User: The target is the DUF503 domain-containing protein from Bacillota bacterium.

Target sequence: MVVGTLRVTLSLDGAQSLKEKRRIVQSLVQRLHNEFPVSVSEVDDHEVWTRATLGVAYVSNDGRHADRVLAQVVRYLEREREAYVVDYEVEIR

Starting antibody Fv, with heavy (HC) and light (LC) chains each numbered sequentially: VH: QVQLQESGPELVKPGASVKISCKASGYTFTDYDMSWVKQSNGKSLEWIGIIDPFFGKTNYNQKFKGKATLTVDQASSTAYMQLNSLTSEDSAVYYCVRYDFKLPILDYWGQGTTLTVSS VL: DIVLTQSPSSIYASLGERVTLTCKASQDIYDRLNWFQQKPGKSPKTLIYRASELMDGVPSRFSGGGSGQDYSLTISSLEFEDIGIYYCLQLKGDIFTFGGGTRLEIK

Co-folded model of the target and the binder:
């Protein structure tokens, strides 16, 4: 059993309130769930409307498969228009 | 040792197509993306696109959509780029280059394939 | 597309001289910058990733710096083997772009 994790820090330059941030983040999390076989949630920065930190997890029998799924998640996030990838960190366990 | 061996130089006529190959060795082919780069006039560099050889998924620079098609053959550890409807403006050196998304980095470059399009 | 502007376009420098090249991005690229060298007639060789991290086997006289939109490559003491063209490359987002290059020559 292999677990891939991805920690992503996002900038939300256009958000003007926590309510607006929550709308953006909730939409993104739902789209990630729809597009990928991953677990996703906001894991830090809950009270900061200009930044969001997402945790992504994928369980696989093959470490290469987990790595490739997370690579595709990063590609998807880089296309996002309301949240911009600042940094990310990948671990395969 | 990581090596990317590209196919040899091509001389082709306008309107034709060409398929450039990039054979990878020294690493597990499906663990890294493969990117393609055009170098014009020995200096000007443009990113063409990238392919994930594990899933076969591609992403292209908009400028090259319709011009370039990226594929892979996992069994032979080979990436391919097909260029269609060639014009003299497609004359360039084309590189395959390995991409590691975790850093990120374009770390290992092929030797380049010279394409000359002339009538 | 993110535009990278390299300066100067050419450098003529003496052996042992400290040389600095710059790369300016049209927006914040969050240190997702590579530097690579291309010697005449050869394929590119990547020197630096994440703005400041040296690839294995790259001489310690090379260093990278900067953040945000402003990045630099420094050669602390120029050697003959350093002749070539140096490019910056940004890996922010899903479209990668290159600088125009800086040509380095010995006077």
């Amino acid at each position: 059993m292999v677990v891939g994790t991805l920690r992503v820090t996002l900038s939300l330059d256009g958000a003007q309130s926590l309510k607006e941030k929550r709308r953006i983040v909730q939409s993104l999390v739902q789209r990630l769930h729809n597009e990928f076989p991953v677990s996703v949630s906001e894991v830090d920065d809950h009270e900061v409307w200009t930044r969001a930190t997402l945790g992504v997890a994928y369980v696989s029998n093959d470490g290469r498969h987990a790595d490739r799924v997370l690579a595709q998640v990063v590609r998807y996030l880089e296309r996002e228009r309301e949240a911009y990838v600042v940094d990310y960190e990948v671990e395969i366990r | 040792q990581v090596q990317l061996q590209e196919s040899g130089p091509e001389l082709v006529k306008p309107g034709a197509s060409v398929k450039i190959s990039c054979k990878a060795s020294g690493y597990t082919f499906t663990d890294y993306d493969m990117s393609w780069v055009k170098q014009s006039n020995g200096k000007s560099l443009e990113w063409i696109g990238i392919i994930d050889p594990f899933f076969g998924k591609t992403n292209y620079n908009q400028k090259f959509k319709g011009k370039a098609t990226l594929t892979v053959d996992q069994a032979s550890s080979t990436a391919y780029m097909q260029l269609n409807s060639l014009t003299s403006e497609d004359s360039a050196v084309y590189y395959c280059v390995r991409y590691d998304f975790k850093l990120p980095i374009l770390d290992y470059w092929g030797q380049g394939t010279t394409l000359t399009v002339s009538s | 597309d993110i535009v990278l502007t390299q300066s100067p376009s050419s450098i003529y420098a003496s052996l042992g001289e400290r040389v600095t090249l710059t790369c300016k991005a049209s927006q914040d690229i969050y240190d997702r910058l590579n530097w690579f060298q291309q010697k005449p007639g050869k394929s590119p060789k990547t020197l630096i990733y994440r703005a400041s991290e040296l690839m294995d086997g790259v001489p310690s006289r090379f260093s990278g710096g900067g953040s945000g939109q402003d990045y630099s490559l420094t050669i602390s003491s120029l050697e003959f083997e350093d002749i070539g063209i140096y490019y910056c490359l940004q890996l922010k987002g899903d479209i990668f772009t290159f600088g125009g290059g800086t040509r380095l020559e010995i006077k």

All structures and outcomes here are computed predictions, plausible but untested by experiment.

What happens with HC D33→E/F54→G/Y99→A?

Expert: In the starting template, HC D33 forms a salt bridge with target R68, HC F54 rests against target H65 and R68, and HC Y99 grazes target R75. The mutant is predicted to bind far more weakly. No reliable binding geometry emerges. Losing the HC F54 ring may matter, but the mutations cannot be judged separately.

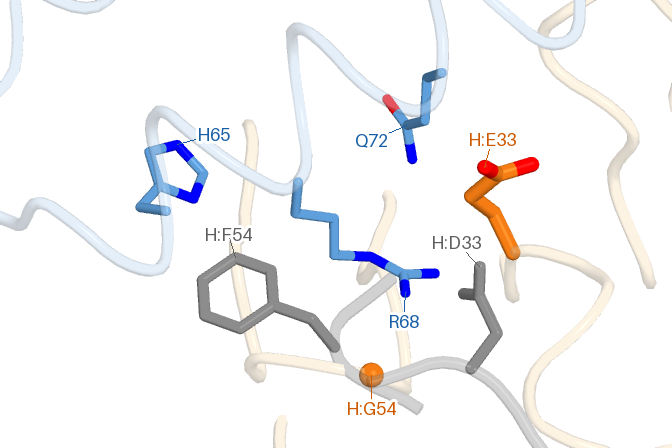
HC F54→G/D33→E near target H65, R68 and Q72, with old side chains gray, new ones orange and target residues blue. Each close-up shows one of several predicted models, with close polar atoms joined by dashes; only those that persist from model to model count as bonds in the text.

User: HC K102 pairs with target D67 and contacts V90. What about HC K102→N?

Expert: Predicted binding is greatly reduced. Asparagine only brushes those residues, probably because it is short and uncharged. LC R32 also loses its hydrogen bond to the target V86 backbone, and LC K92 its salt bridge to target E78.

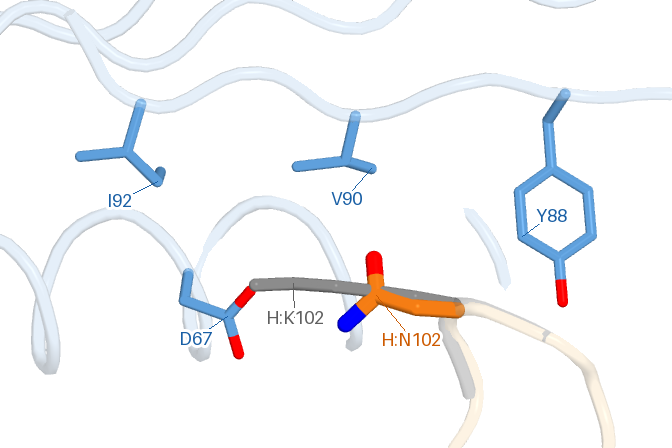
HC K102→N beside target D67, Y88, V90 and I92.

User: And HC Y99→I, where the tyrosine just reaches target R75?

Expert: This is expected to reduce affinity sharply. Isoleucine makes no steady contact, the antibody shifts, and HC F101 loses its backbone hydrogen bond to target Y88, although some new contacts form. The tyrosine may support the loop's shape.

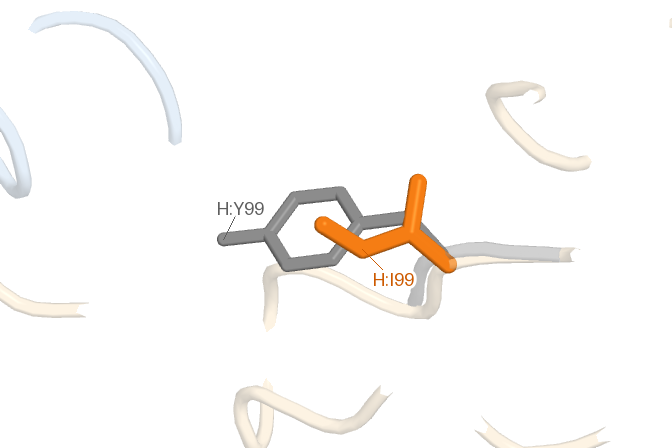
HC Y99→I, with the old binder overlaid on the new pose.

User: HC F55 lies against target H65, R68, V69 and Q72. What does HC F55→T do?

Expert: It is predicted to destabilize the complex severely, leaving no dependable pose. Threonine is probably too small to cover this patch.

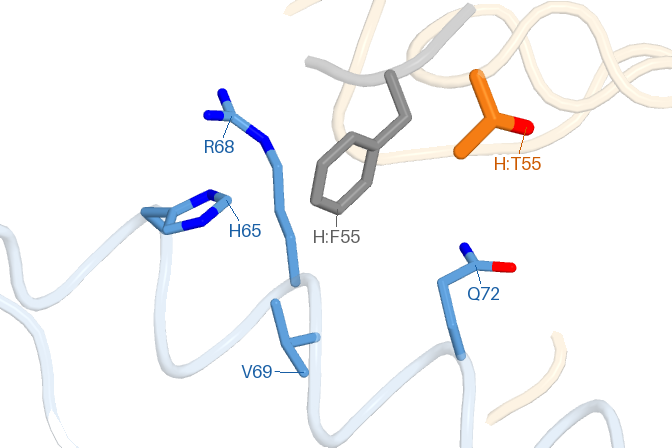
HC F55→T among target H65, R68, V69 and Q72.

User: How about HC F55→H, on the same patch?

Expert: Predicted binding is much reduced, and the placement is uncertain. A smaller, more polar ring apparently cannot replace phenylalanine.

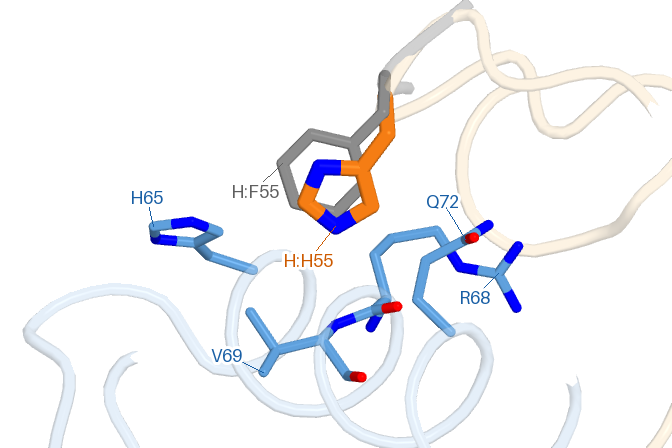
HC F55→H overlaid on the template pose, with target H65, R68, V69 and Q72.

User: HC P104 lightly touches target Y88. What follows from HC P104→F?

Expert: The mutant is predicted to bind far more weakly and has no convincing docked structure. The bulky ring may crowd the interface or distort the loop.

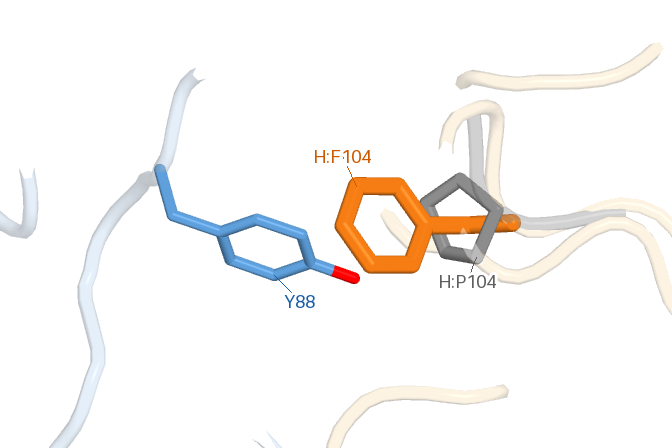
HC P104→F overlaid on the template pose, beside target Y88.

User: HC F101 contacts target L70, A71, V74, Y88 and V90, and its backbone hydrogen-bonds to Y88. What about HC F101→K?

Expert: It is expected to reduce affinity drastically. New contacts cannot be assigned, but burying a charge in this hydrophobic pocket is probably costly.

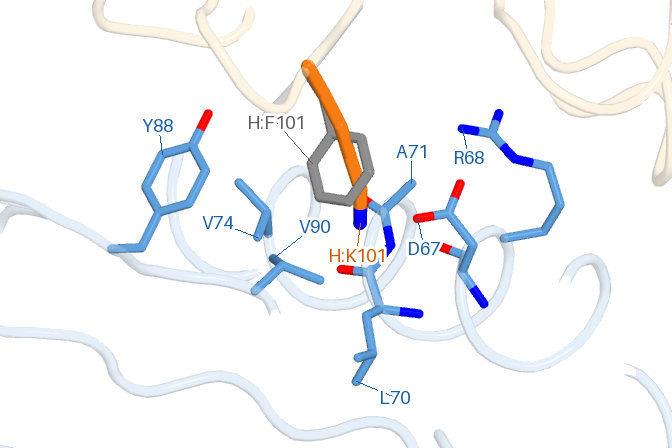
HC F101→K overlaid on the template pose, among target L70, A71, V74, Y88 and V90.

User: What does HC F55→E do to the ring's contacts with target H65, R68, V69 and Q72?

Expert: The mutation is predicted to destabilize the complex greatly, with no trustworthy pose. Glutamate could in principle pair with target R68, but this position seems to need a broad nonpolar surface.

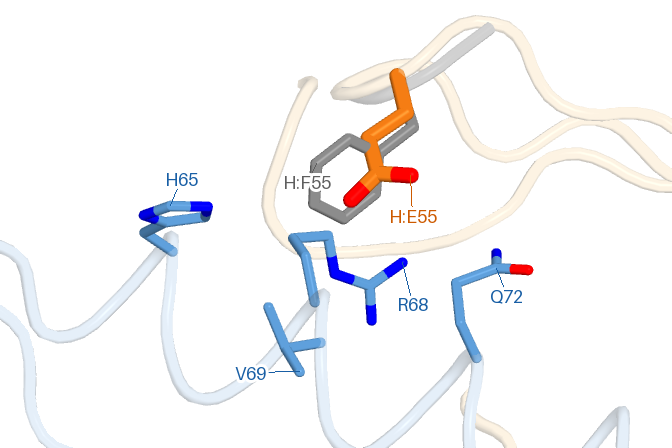
HC F55→E overlaid on the template pose, with target H65, R68, V69 and Q72.

User: How does HC D52→E/HC K57→H/LC F96→Y fare?

Expert: HC D52 pairs with target R68 and hydrogen-bonds to Q72, which HC K57 also touches, while LC F96 has no steady contact. Predicted binding is greatly reduced, and the geometry is unresolved. The longer acid may fit poorly against target R68, though any of these mutations could contribute.

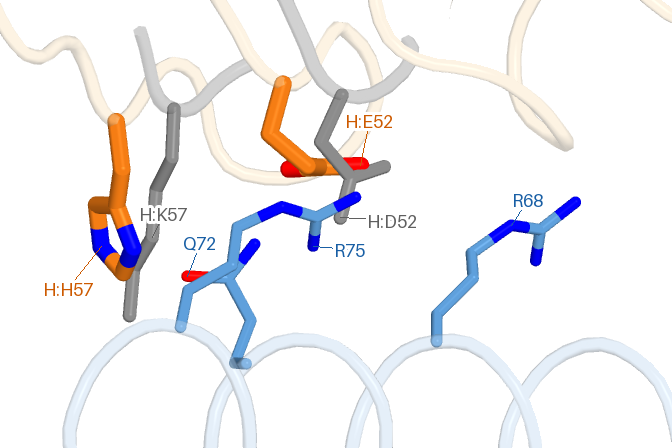
HC D52→E/K57→H near target R68, Q72 and R75.

User: And HC F101→W, in the pocket of target L70, A71, V74, Y88 and V90?

Expert: This is expected to enhance affinity, and the mutant becomes the template. Tryptophan keeps the old contacts, reaches target L6 and hydrogen-bonds to target D67. Its larger ring likely fills the pocket better while offering an NH to the acid.

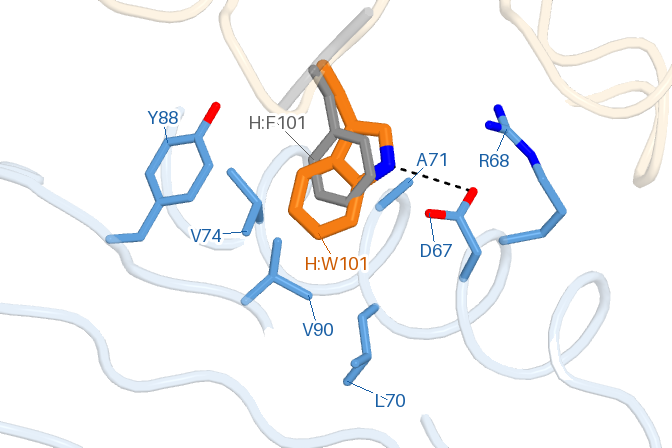
HC F101→W among target D67, L70, A71, V74, Y88 and V90.

User: HC K57 leans on target Q72. What does HC K57→I change?

Expert: Predicted binding is essentially unchanged, so the template stays. Isoleucine still touches target Q72, suggesting the charge is dispensable. Elsewhere, LC K92 loses a hydrogen bond to the target V85 backbone.

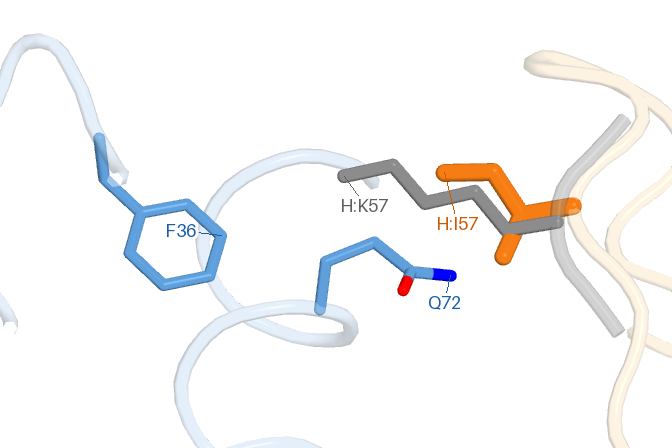
HC K57→I beside target F36 and Q72.

User: What about HC F54→Y, where the ring meets target H65 and R68?

Expert: The mutant is predicted to bind more tightly and is the new template. Tyrosine preserves the packing and adds a hydrogen bond to target H65. That likely explains the gain, which comes even though the bond from LC K92 to target V85 is lost.

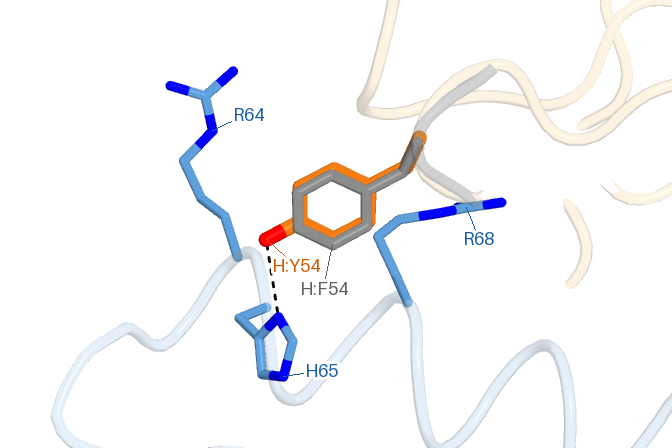
HC F54→Y near target R64, H65 and R68.

User: And HC K57→Q, at the contact with target Q72?

Expert: Expected affinity is about the same, and the mutation is not kept. Glutamine hydrogen-bonds to target Q72, perhaps merely replacing bonds to water.

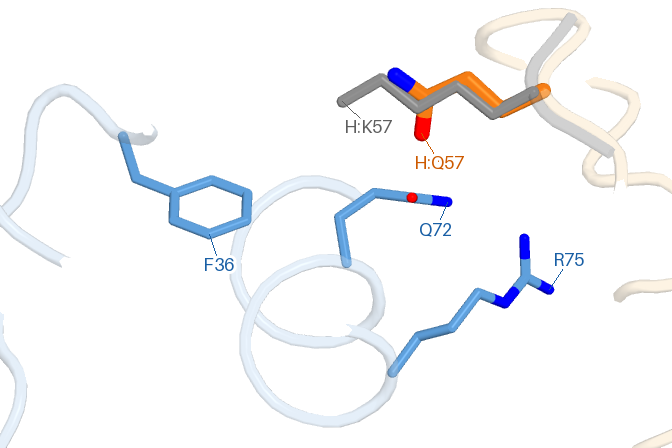
HC K57→Q with target F36, Q72 and R75.

User: HC D31 now forms a salt bridge with target R64, and its backbone bonds to R68. What does HC D31→W do?

Expert: It leaves predicted binding roughly unchanged, so the template stands. Tryptophan retains the backbone bond and lies against target G63, R64 and D67, while HC T30 gains a hydrogen bond to target R64. These may offset the lost salt bridge.

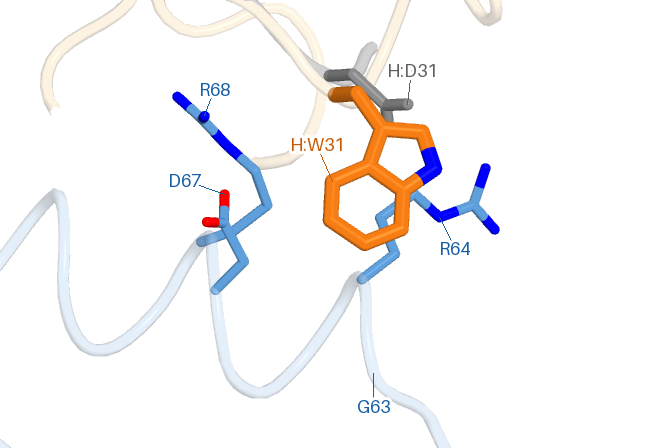
HC D31→W beside target G63, R64, D67 and R68.

User: HC I50 sits against target R75. How about HC I50→Y?

Expert: This is predicted to destabilize the complex strongly. Tyrosine only skims target R75 and R79, and its bulk probably causes the accompanying shift in pose. HC D33 and D52 lose their salt bridges to target R68, and a new one from HC D31 apparently cannot compensate.

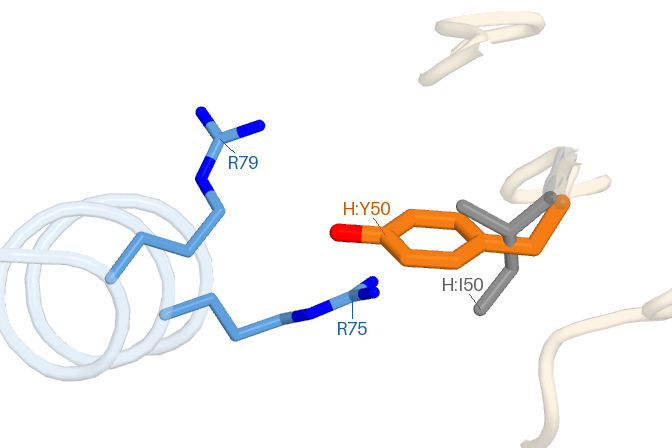
HC I50→Y near target R75 and R79, with the old binder overlaid on the new pose.

User: What happens with HC K57→I/HC P104→I/LC F96→W?

Expert: In the template, HC K57 contacts target Q72, HC P104 grazes target Y88, and LC F96 has no lasting target contact. Predicted binding is improved, and all three mutations enter the template. HC I57 keeps its contact, HC I104 packs against target Y88, and LC W96 brushes target R75, which HC N59 now also meets. HC K57→I alone is neutral on an earlier template, so the other mutations may matter more, but neither is isolated.

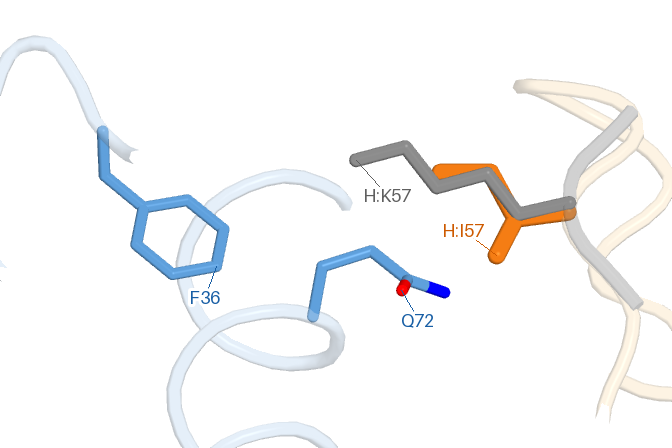
HC K57→I with target F36 and Q72.

User: And HC D31→S/K102→R/L106→F?

Expert: HC D31 engages target R64 and R68, HC K102 engages target D67 and V90, and HC L106 has no steady partner on the target. Predicted binding is about unchanged, and the template is retained. Serine keeps only the backbone bond to target R68, arginine reproduces lysine's contacts, and phenylalanine adds none. New contacts from HC T30 and Y54 to target R64 may balance the lost salt bridge.

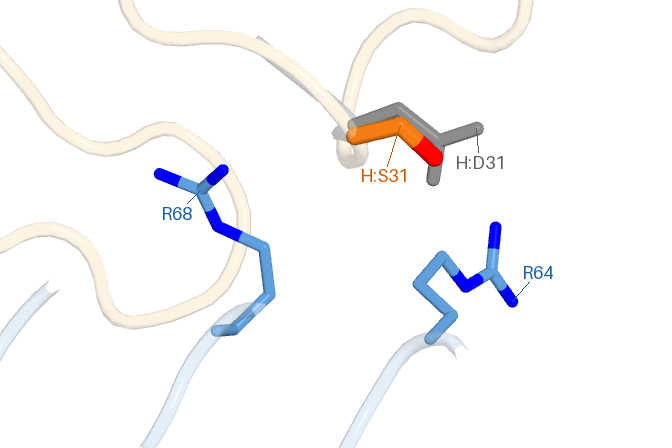
HC D31→S near target R64 and R68.

User: Which design is best overall, and what does this target want?

Expert: The best carries HC F54→Y/K57→I/F101→W/P104→I and LC F96→W, and is predicted to bind far more tightly than the starting antibody.

Final sequence: VH: QVQLQESGPELVKPGASVKISCKASGYTFTDYDMSWVKQSNGKSLEWIGIIDPYFGITNYNQKFKGKATLTVDQASSTAYMQLNSLTSEDSAVYYCVRYDWKLIILDYWGQGTTLTVSS VL: DIVLTQSPSSIYASLGERVTLTCKASQDIYDRLNWFQQKPGKSPKTLIYRASELMDGVPSRFSGGGSGQDYSLTISSLEFEDIGIYYCLQLKGDIWTFGGGTRLEIK

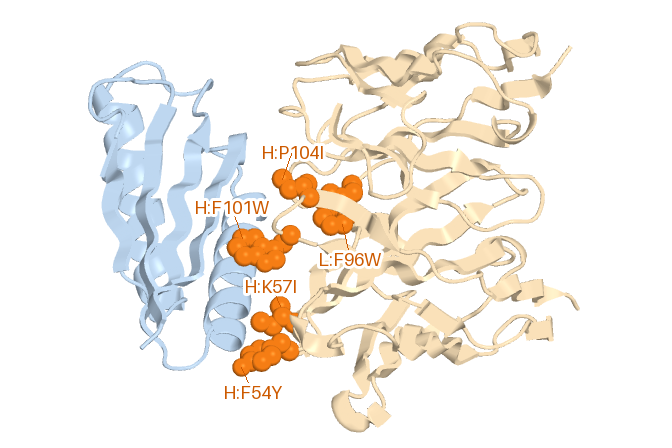
The final complex, with the target pale blue, the binder pale orange and mutated side chains as orange spheres.

The predictions favor tryptophan at HC 101, filling the hydrophobic pocket between the target's helix and strands and bonding to target D67. Along that helix, they favor phenylalanine at HC 55, tyrosine at HC 54 to bond with target H65, and a long, positive side chain at HC 102 facing target D67. HC D33 and D52 hold target R68 and appear worth keeping. Isoleucine at HC 104 and tryptophan at LC 96 are supported only in combination, while HC 31 and 57 tolerate varied side chains.

The light chain adds modelled charge pairs that no mutant tests directly: LC R32 with target E78, LC R50 with target D87, and LC D94 with target R81.

The predictions disfavor small or polar residues at HC 55, lysine at HC 101, asparagine at HC 102, isoleucine at HC 99, and bulky aromatic rings at HC 50 or 104.